# Editing a nanobody against a DUF4276 family protein

The target is a DUF4276 family protein from Longimicrobium sp.: MSDVWIYVEGGGGKDSKDHLRQAFGQFLSGPRVAAREQRIRWRIVLCGSREQTYRMFQHRLQTQPDPGPVFLLVDADRPVSGTPREHLSGGETRWDLSFAGDRQCHLMVQVMESWFLADQAALVAFYGREFAAAQLSNRANVEEIPKQQVYESLDRATRNTRKGKYDKADHAPQILKNLDPERVRARAPHCNRLFEDLLKAIA

The starting nanobody, numbered sequentially along its chain: QVQLQESGGGLVQAGGSLRLSCAVSGITVSSAVLYWYRQAPGKQRELVAIIHKDGEANYADSAKGRFTISRDNTKNTVYLQMDNLKPEDTAVYYCNALTRLLTYWGQGTQVTVSS

Modelled complex:
């Protein structure tokens, strides 16, 4: 039985990692169910820091003679103009990814919270009536929204709600868990790329 | 099998209008997310408009207020109405569909806007 491994940036401690792992598992349930149908074991690892994510991904690929499908998923942190592997090899990240294929490297563009902007209904459901949807950017492609604007618009849209302004530790796992993947894939091309590459690897 | 075929492109003077059509087979347009993309010479392909399964639409800033995406479920067809066309709208326009699993692309139709 082969495995699919997905190494994901995020999580401050064990409980935070567990909550995010569950949320990513739910969001990626389409590929996860497909893997089960093919008798492929499904593994998501929340690695914490960006650098730890890189090292765990590298370690898996370099220590297994036939590792099966292994994927890296991290925030882009800026606009993406080339492939994810090229993006991560440049800028301030400057990773050596020569050991990995391009289709193994994936980005949340420009940050994980960009995905939340793609599904306003999920935000309304979480924050309730006081959610100020008009404060969010309404670009068709959410990846064009600068990182700073993503956070500022979430802050403005949520600060008068009963839950208070967006808090990554307390709110993100629940929001991510309940996002509609079709909405996010429609408005985030790199999210769609992730789904397609996972599904191809499982087939 | 899923097939998308664009039509309605051509040459038009600035300020004019065109309606692009995308005939879809193999899936029902109401069960997919449908898009129009465009690619000008020497530029990257860019998203123009989305129509979601529930009929909600989203637009790129360059299209907002001038272009309208719509669909006709009985003809299984998606449209892009383009008004007040400008020379910078010159591009190959592509229809694209996202199903639960995969994305499908059309072959494209050329739109040329003369000044």
């Amino acid at each position: 039985m082969s495995d699919v491994w997905i190494y994901v940036e995020g999580g401050g401690g064990k409980d935070s990692k567990d909550h995010l792992r569950q949320a990513f598992g739910q969001f990626l349930s389409g590929p996860r169910v497909a893997a089960r149908e093919q008798r492929i074991r499904w593994r998501i690892v929340l690695c914490g820091s960006r650098e730890q994510t890189y090292r765990m991904f590298q370690h898996r690929l370099q220590t297994q003679p036939d590792p099966g499908p292994v994927f890296l998923l991290v925030d882009a942190d800026r606009p993406v103009s080339g492939t994810p592997r090229e993006h991560l090899s440049g800028g301030e990240t400057r990773w050596d990814l020569s050991f990995a294929g391009d289709r193994q490297c994936h980005l949340m563009v420009q940050v994980m919270e960009s995905w939340f902007l793609a599904d306003q209904a999920a935000l309304v459901a979480f924050y309730g009536r006081e959610f100020a949807a008009a404060q969010l950017s309404n670009r068709a492609n959410v990846e064009e929204i600068p990182k700073q604007q993503v956070y500022e618009s979430l802050d403005r849209a949520t600060r008068n709600t009963r839950k208070g302004k967006y808090d990554k530790a307390d709110h993100a796992p629940q929001i991510l868990k309940n996002l509609d993947p079709e909405r996010v894939r429609a408005r985030a091309p790199h999210c769609n790329r992730l789904f397609e590459d996972l599904l191809k690897a499982i087939a | 099998q899923v097939q998308l075929q664009e039509s309605g492109g051509g040459l038009v003077q600035a300020g004019g209008s065109l309606r692009l059509s995308c005939a879809v087979s193999g899936i029902t347009v109401s069960s997919a997310v449908l898009y129009w993309y465009r690619q000008a010479p020497g530029k990257q392909r860019e998203l123009v408009a989305i129509i979601h399964k529930d009929g909600e639409a989203n637009y790129a800033d360059s299209a907002k207020g001038r272009f309208t995406i719509s669909r006709d479920n009985t003809k299984n067809t998606v449209y892009l109405q383009m008004d007040n066309l400008k020379p910078e709208d010159t591009a190959v326009y592509y229809c694209n569909a996202l199903t639960r699993l995969l994305t499908y692309w059309g072959q494209g139709t050329q739109v040329t806007v003369s000044s």

All structures and binding outcomes here are computer predictions, not measurements.

## Round 1: p.Asn58Tyr and p.Leu98Glu

With p.Asn58Tyr in CDR2 and p.Leu98Glu in CDR3, predicted affinity is far lower, so the starting design remains the template. The binder's Asn58 rests against target Ala140 and Arg187, and its Leu98 against Arg185 and Ala186. The variant has no reliable pose. Burying a charge in place of leucine could be costly, but the tyrosine may also contribute.

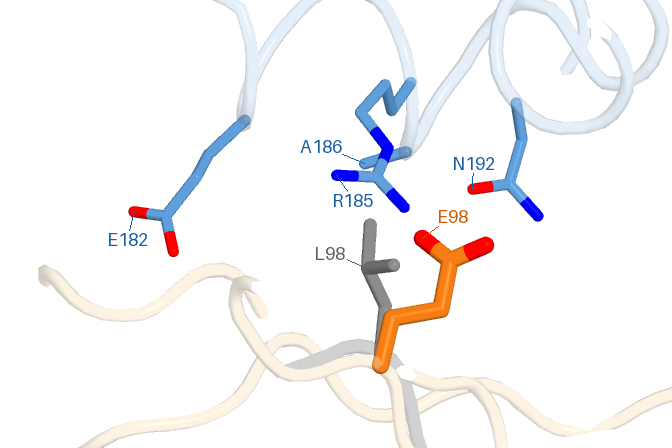
p.Leu98Glu overlaid on the template's pose near target Arg185 and Ala186, with the old side chain gray, the new one orange and target residues blue. Each close-up shows one of several predicted models, with close polar atoms joined by dashes; the text counts only contacts that most of the models share.

## Round 2: p.Val33Phe and p.Leu101Phe

Pairing p.Val33Phe in CDR1 with p.Leu101Phe in CDR3 is predicted to diminish binding. Val33 only grazes target Ala186, while Phe33 lies against Glu182, Arg183 and Ala186. However, Phe101 gives up leucine's packing on target Leu199 and its backbone hydrogen bond to Arg185. The binder's His52 also loses target Arg183, and a new backbone bond from binder Tyr59 to target Ala140 apparently cannot compensate.

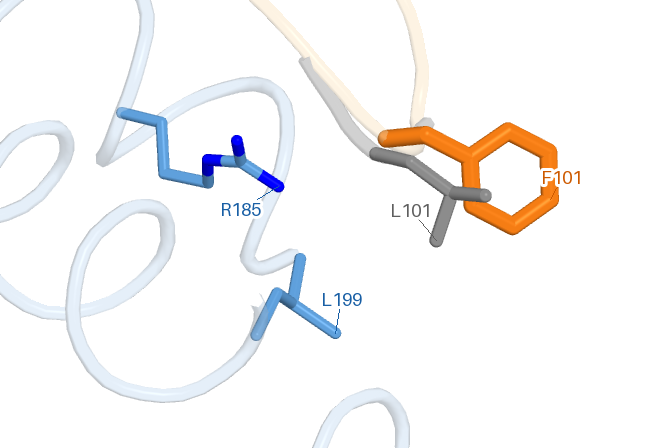
p.Leu101Phe with target Arg185 and Leu199.

## Round 3: p.Ala57Ile and p.Leu102Tyr

The swaps p.Ala57Ile in CDR2 and p.Leu102Tyr in CDR3 bring a predicted gain and form the new template. Neither residue at 57 holds a steady contact. Leu102 merely brushes target Arg185 and Glu196, whereas Tyr102 settles against Leu199. Covering that hydrophobic helix residue with a ring is the likelier explanation, though neither swap is tested alone.

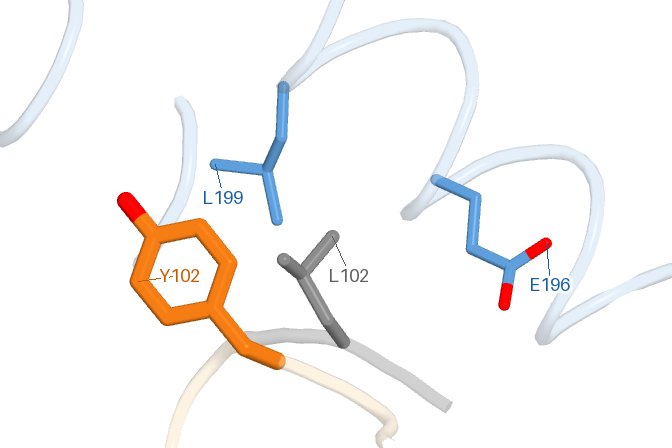
p.Leu102Tyr with target Glu196 and Leu199.

## Round 4: p.Asn58Ser and p.Arg100Gln

A variant carrying p.Asn58Ser and, in CDR3, p.Arg100Gln scores below the template and is dropped. The shorter Ser58 keeps target Ala140 but no longer reaches Arg187. Gln100 makes a backbone hydrogen bond to target Glu182, which Arg100 hardly touches. With one contact traded for another, the cause is unclear.

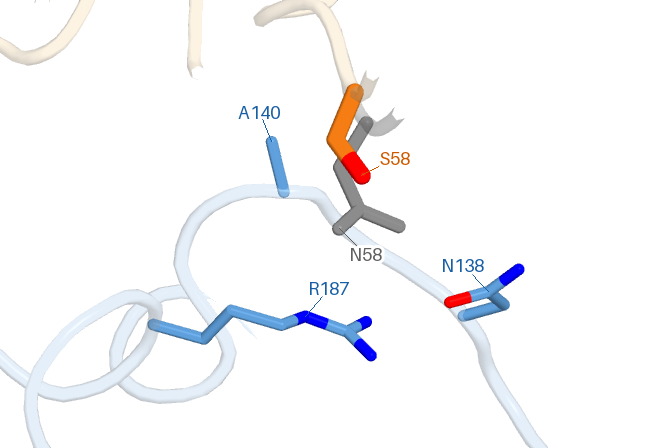
p.Asn58Ser with target Ala140 and Arg187.

## Round 5: p.His52Glu and p.Arg100His

Combining p.His52Glu in CDR2 with p.Arg100His gives a large predicted loss. His52 leans on target Arg183 and Arg187, but Glu52 scarcely meets them despite its opposite charge, and binder Asn58 loses Arg187 too. His100 gains a backbone bond to target Glu182. These arginines seem to suit a ring at 52 better than an acid.

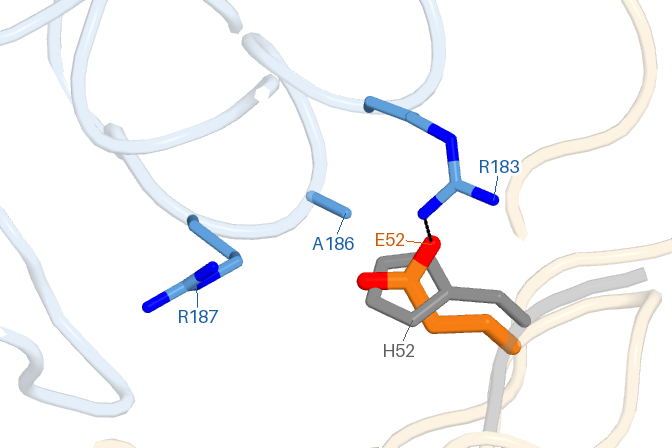
p.His52Glu with target Arg183, Ala186 and Arg187.

## Round 6: p.Ile50Tyr and p.Asn58Ala

Two CDR2 swaps, p.Ile50Tyr and p.Asn58Ala, leave predicted affinity much lower. Tyr50 touches target Ala186 and Arg187 just as isoleucine does, while Ala58 retains only Ala140. The binder's framework residue Leu47 also comes away from target Asn141, so the bulky tyrosine may be displacing its neighbors.

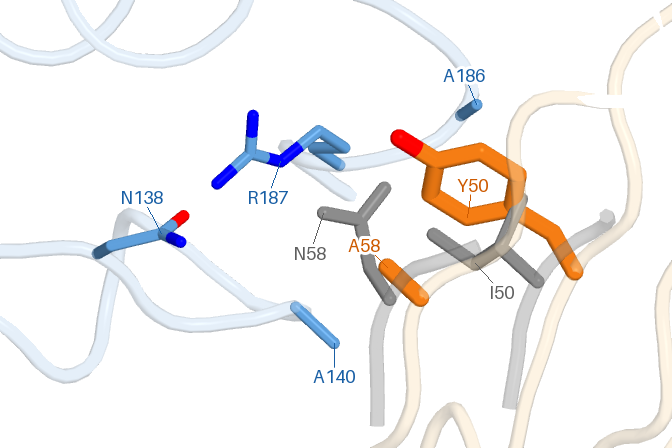
p.Ile50Tyr and p.Asn58Ala with target Ala140, Ala186 and Arg187.

## Round 7: p.Val33Phe and p.Glu56Gln

Here p.Val33Phe joins p.Glu56Gln in CDR2, and the pair scores below the template. Neutral Gln56 forfeits glutamate's salt bridge to target Arg183. Phe33 again spreads over target Glu182, Arg183 and Ala186, and binder His52 again loses Arg183, suggesting that the two rings compete for space.

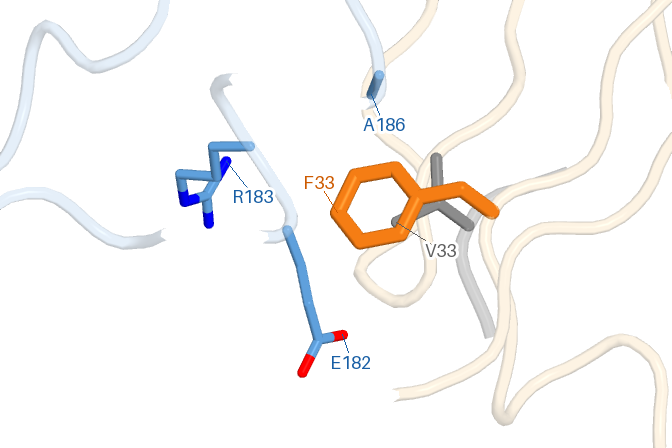
p.Val33Phe with target Glu182, Arg183 and Ala186.

## Round 8: p.Ile50Leu and p.Leu98Ile

Exchanging isomers through p.Ile50Leu and p.Leu98Ile is predicted to diminish binding sharply. In the template, Ile50 sits on target Ala186 and Arg187, and Leu98 on Glu182 and Arg185. The variant cannot be placed with confidence. Since size and hydrophobicity are unchanged, side-chain branching probably matters at one or both sites.

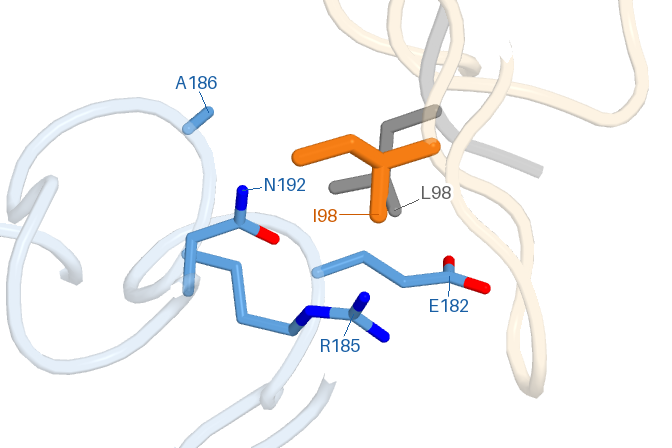
p.Leu98Ile with target Glu182, Arg185 and Ala186.

## Round 9: p.Leu98Glu and p.Thr99Ser

The adjacent CDR3 swaps p.Leu98Glu and p.Thr99Ser score far below the template, with no dependable pose. Thr99 only skims target Glu182, so suspicion falls on position 98, where an acid would replace a hydrophobic side chain right beside that same negatively charged residue.

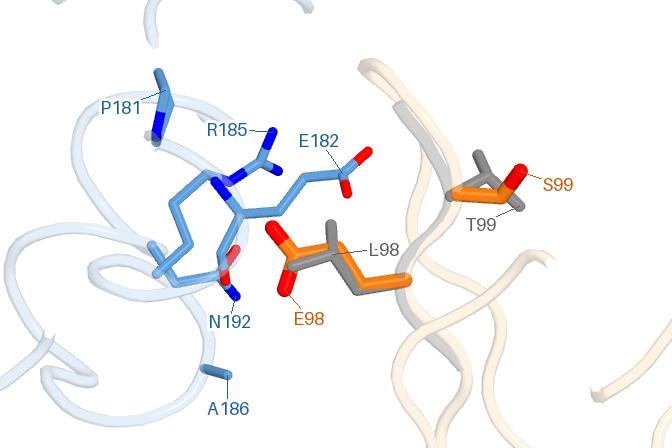
p.Leu98Glu and p.Thr99Ser overlaid on the template's pose near target Glu182 and Arg185.

## Round 10: p.Asp54Leu and p.Leu101Gln

For p.Asp54Leu in CDR2 plus p.Leu101Gln, the predicted loss is large. Asp54 forms a salt bridge with target Arg183, which leucine cannot do. Leu101 nestles against target Gly30 and Leu199, a nonpolar spot ill suited to glutamine. No convincing pose emerges, and either swap could be responsible.

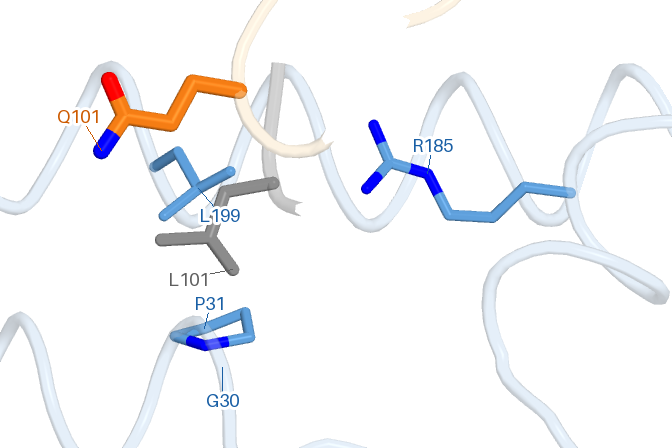
p.Leu101Gln with target Gly30, Arg185 and Leu199.

## Round 11: p.Glu56Asn and p.Leu98Lys

Predicted affinity is far lower with p.Glu56Asn and p.Leu98Lys, and the pose is again uncertain. Asn56 lacks the charge to bridge to target Arg183. Lys98 could in principle pair with target Glu182, but it would also lie beside positive Arg185, on a surface that leucine simply covers.

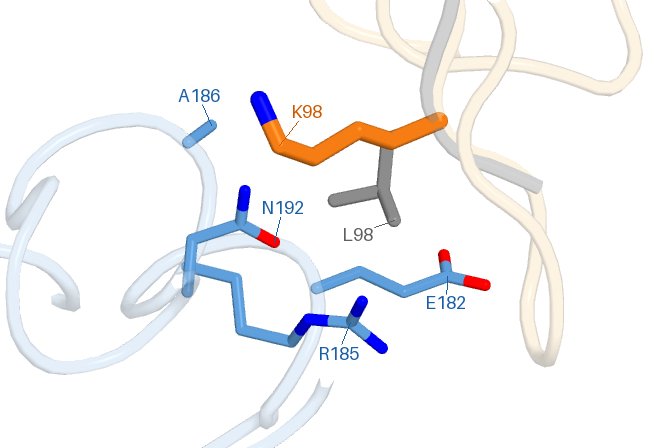
p.Leu98Lys overlaid on the template's pose near target Glu182 and Arg185.

## Round 12: p.Tyr102Arg and p.Thr103Pro

At the end of CDR3, p.Tyr102Arg and p.Thr103Pro produce a steep predicted loss and no trustworthy pose. Arginine removes the ring that covers target Leu199. Proline has neither a hydroxyl nor a backbone NH, so it cannot reproduce Thr103's hydrogen bond to target Glu196.

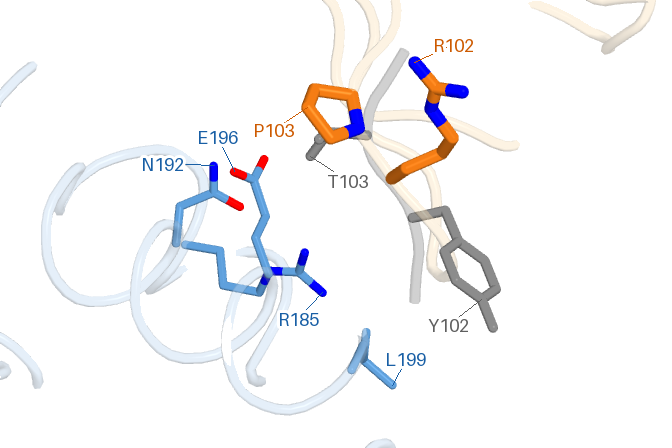
p.Tyr102Arg and p.Thr103Pro with target Asn192, Glu196 and Leu199.

## Round 13: p.Ser31Gln and p.Arg100Phe

Together, p.Ser31Gln in CDR1 and p.Arg100Phe are predicted to boost binding, and both enter the template. Position 31 makes no lasting contact before or after. Phe100 replaces arginine's glancing contacts with a backbone hydrogen bond to target Glu182. Glutamine and histidine make that bond too, in variants that score lower, so it does not explain the gain by itself.

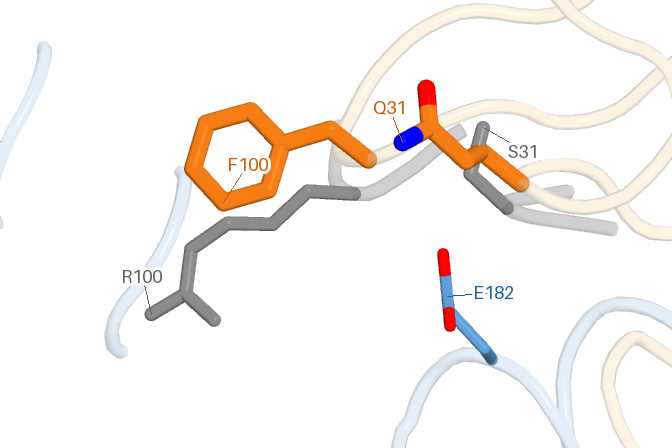
p.Ser31Gln and p.Arg100Phe with target Glu182.

## Round 14: p.His52Phe and p.Asn58Val

With p.His52Phe and p.Asn58Val, predicted affinity is higher, and this variant becomes the template. Phe52 keeps histidine's contacts with target Arg183 and Arg187 and adds Ala186. A nonpolar ring plausibly suits that alanine and the arginines' hydrocarbon stems. Val58 holds target Ala140 but releases Arg187, so losing that contact need not sink a design.

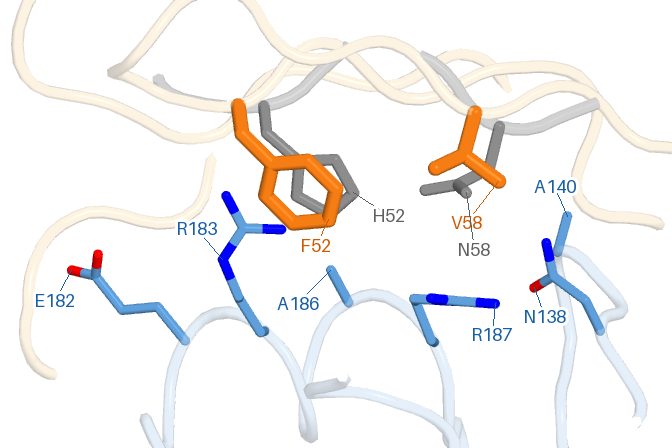
p.His52Phe and p.Asn58Val with target Ala140, Arg183, Ala186 and Arg187.

## Round 15: p.Phe52Asp and p.Thr103His

The pair p.Phe52Asp and p.Thr103His scores far below the template and yields no credible pose. Aspartate strips away the ring lying across target Arg183, Ala186 and Arg187, echoing the glutamate in round 5. Histidine may also be too bulky to mimic Thr103's hydrogen bonds to target Asn192 and Glu196.

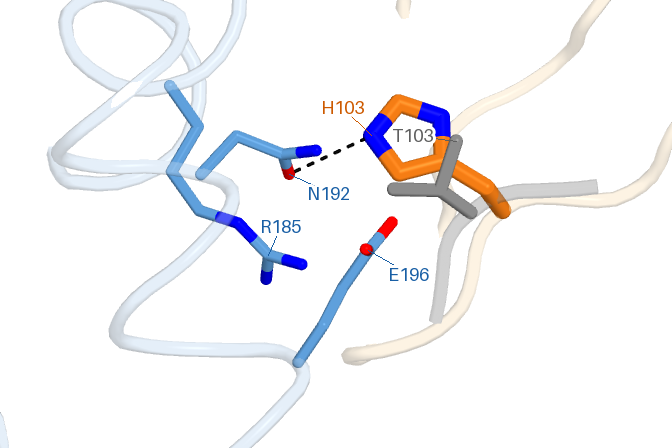
p.Thr103His with target Arg185, Asn192 and Glu196.

## Round 16: p.Val58Ile and p.Leu98His

Introducing p.Val58Ile and p.Leu98His gives a predicted loss. Ile58 adds target Arg187 to Ala140, His98 trades packing on Glu182 and Arg185 for a hydrogen bond to Asn192, and binder Lys53 gains packing on target Glu182. Yet CDR3 loosens: Phe100 and Leu101 lose backbone bonds to target Glu182 and Arg185, respectively, and Tyr102 leaves Leu199. Leu98 may help position the whole loop.

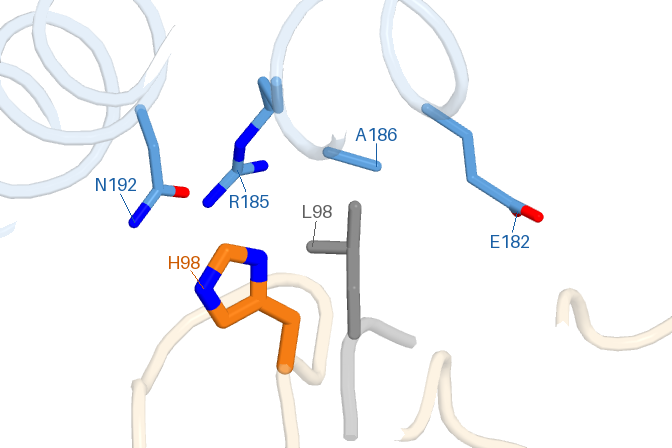
p.Leu98His with target Glu182, Arg185 and Asn192.

## The final design

The round 14 template is the best overall, scoring far above the start with a confidently predicted interface. It carries p.Ser31Gln, p.His52Phe, p.Ala57Ile, p.Asn58Val, p.Arg100Phe and p.Leu102Tyr.

Its sequence is: QVQLQESGGGLVQAGGSLRLSCAVSGITVSQAVLYWYRQAPGKQRELVAIIFKDGEIVYADSAKGRFTISRDNTKNTVYLQMDNLKPEDTAVYYCNALTFLYTYWGQGTQVTVSS

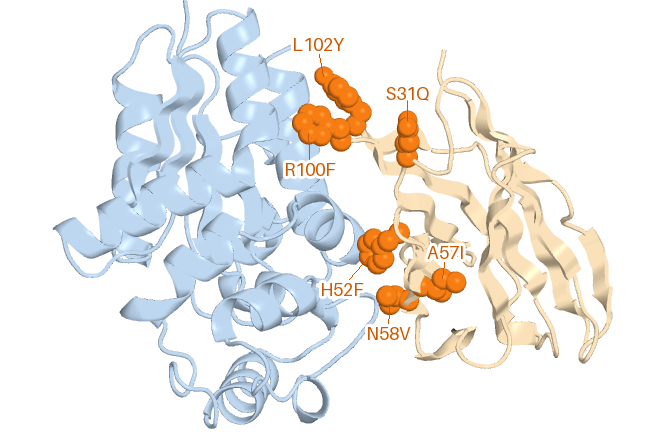
The final complex, with the target pale blue, the binder pale orange and side chains that differ from the start as orange spheres.

## What this target wants

The predictions favor a binder that covers the target's helical surface from Glu182 to Leu199, though paired swaps leave each residue's share uncertain. In CDR2, that means an aromatic ring at 52 across target Arg183, Ala186 and Arg187, with Ile50 on Ala186 and a compact valine at 58 on Ala140. Charge belongs alongside: binder Asp54 and Glu56 pair with target Arg183, and binder Lys53 with target Glu182.

In CDR3, the predictions favor leucine at 98 against target Glu182 and Arg185, with the backbone of Phe100 and Leu101 hydrogen bonding to that same stretch. Leu101 and Tyr102 cover target Leu199, and small, polar Thr103 bonds to target Asn192 and Glu196. Framework residues Gln44, Leu47 and Asp61, never varied here, meet target loops at Ser81, Ala140 and Asn141, and Arg139, respectively.

The changes to avoid, judging by these predictions, are acids at 52, phenylalanine at 33, neutral residues at 54 or 56, and replacements for Ile50, Leu98, Leu101 or Thr103. Even on this highly charged target, the central positions appear to need well-fitted hydrophobic side chains.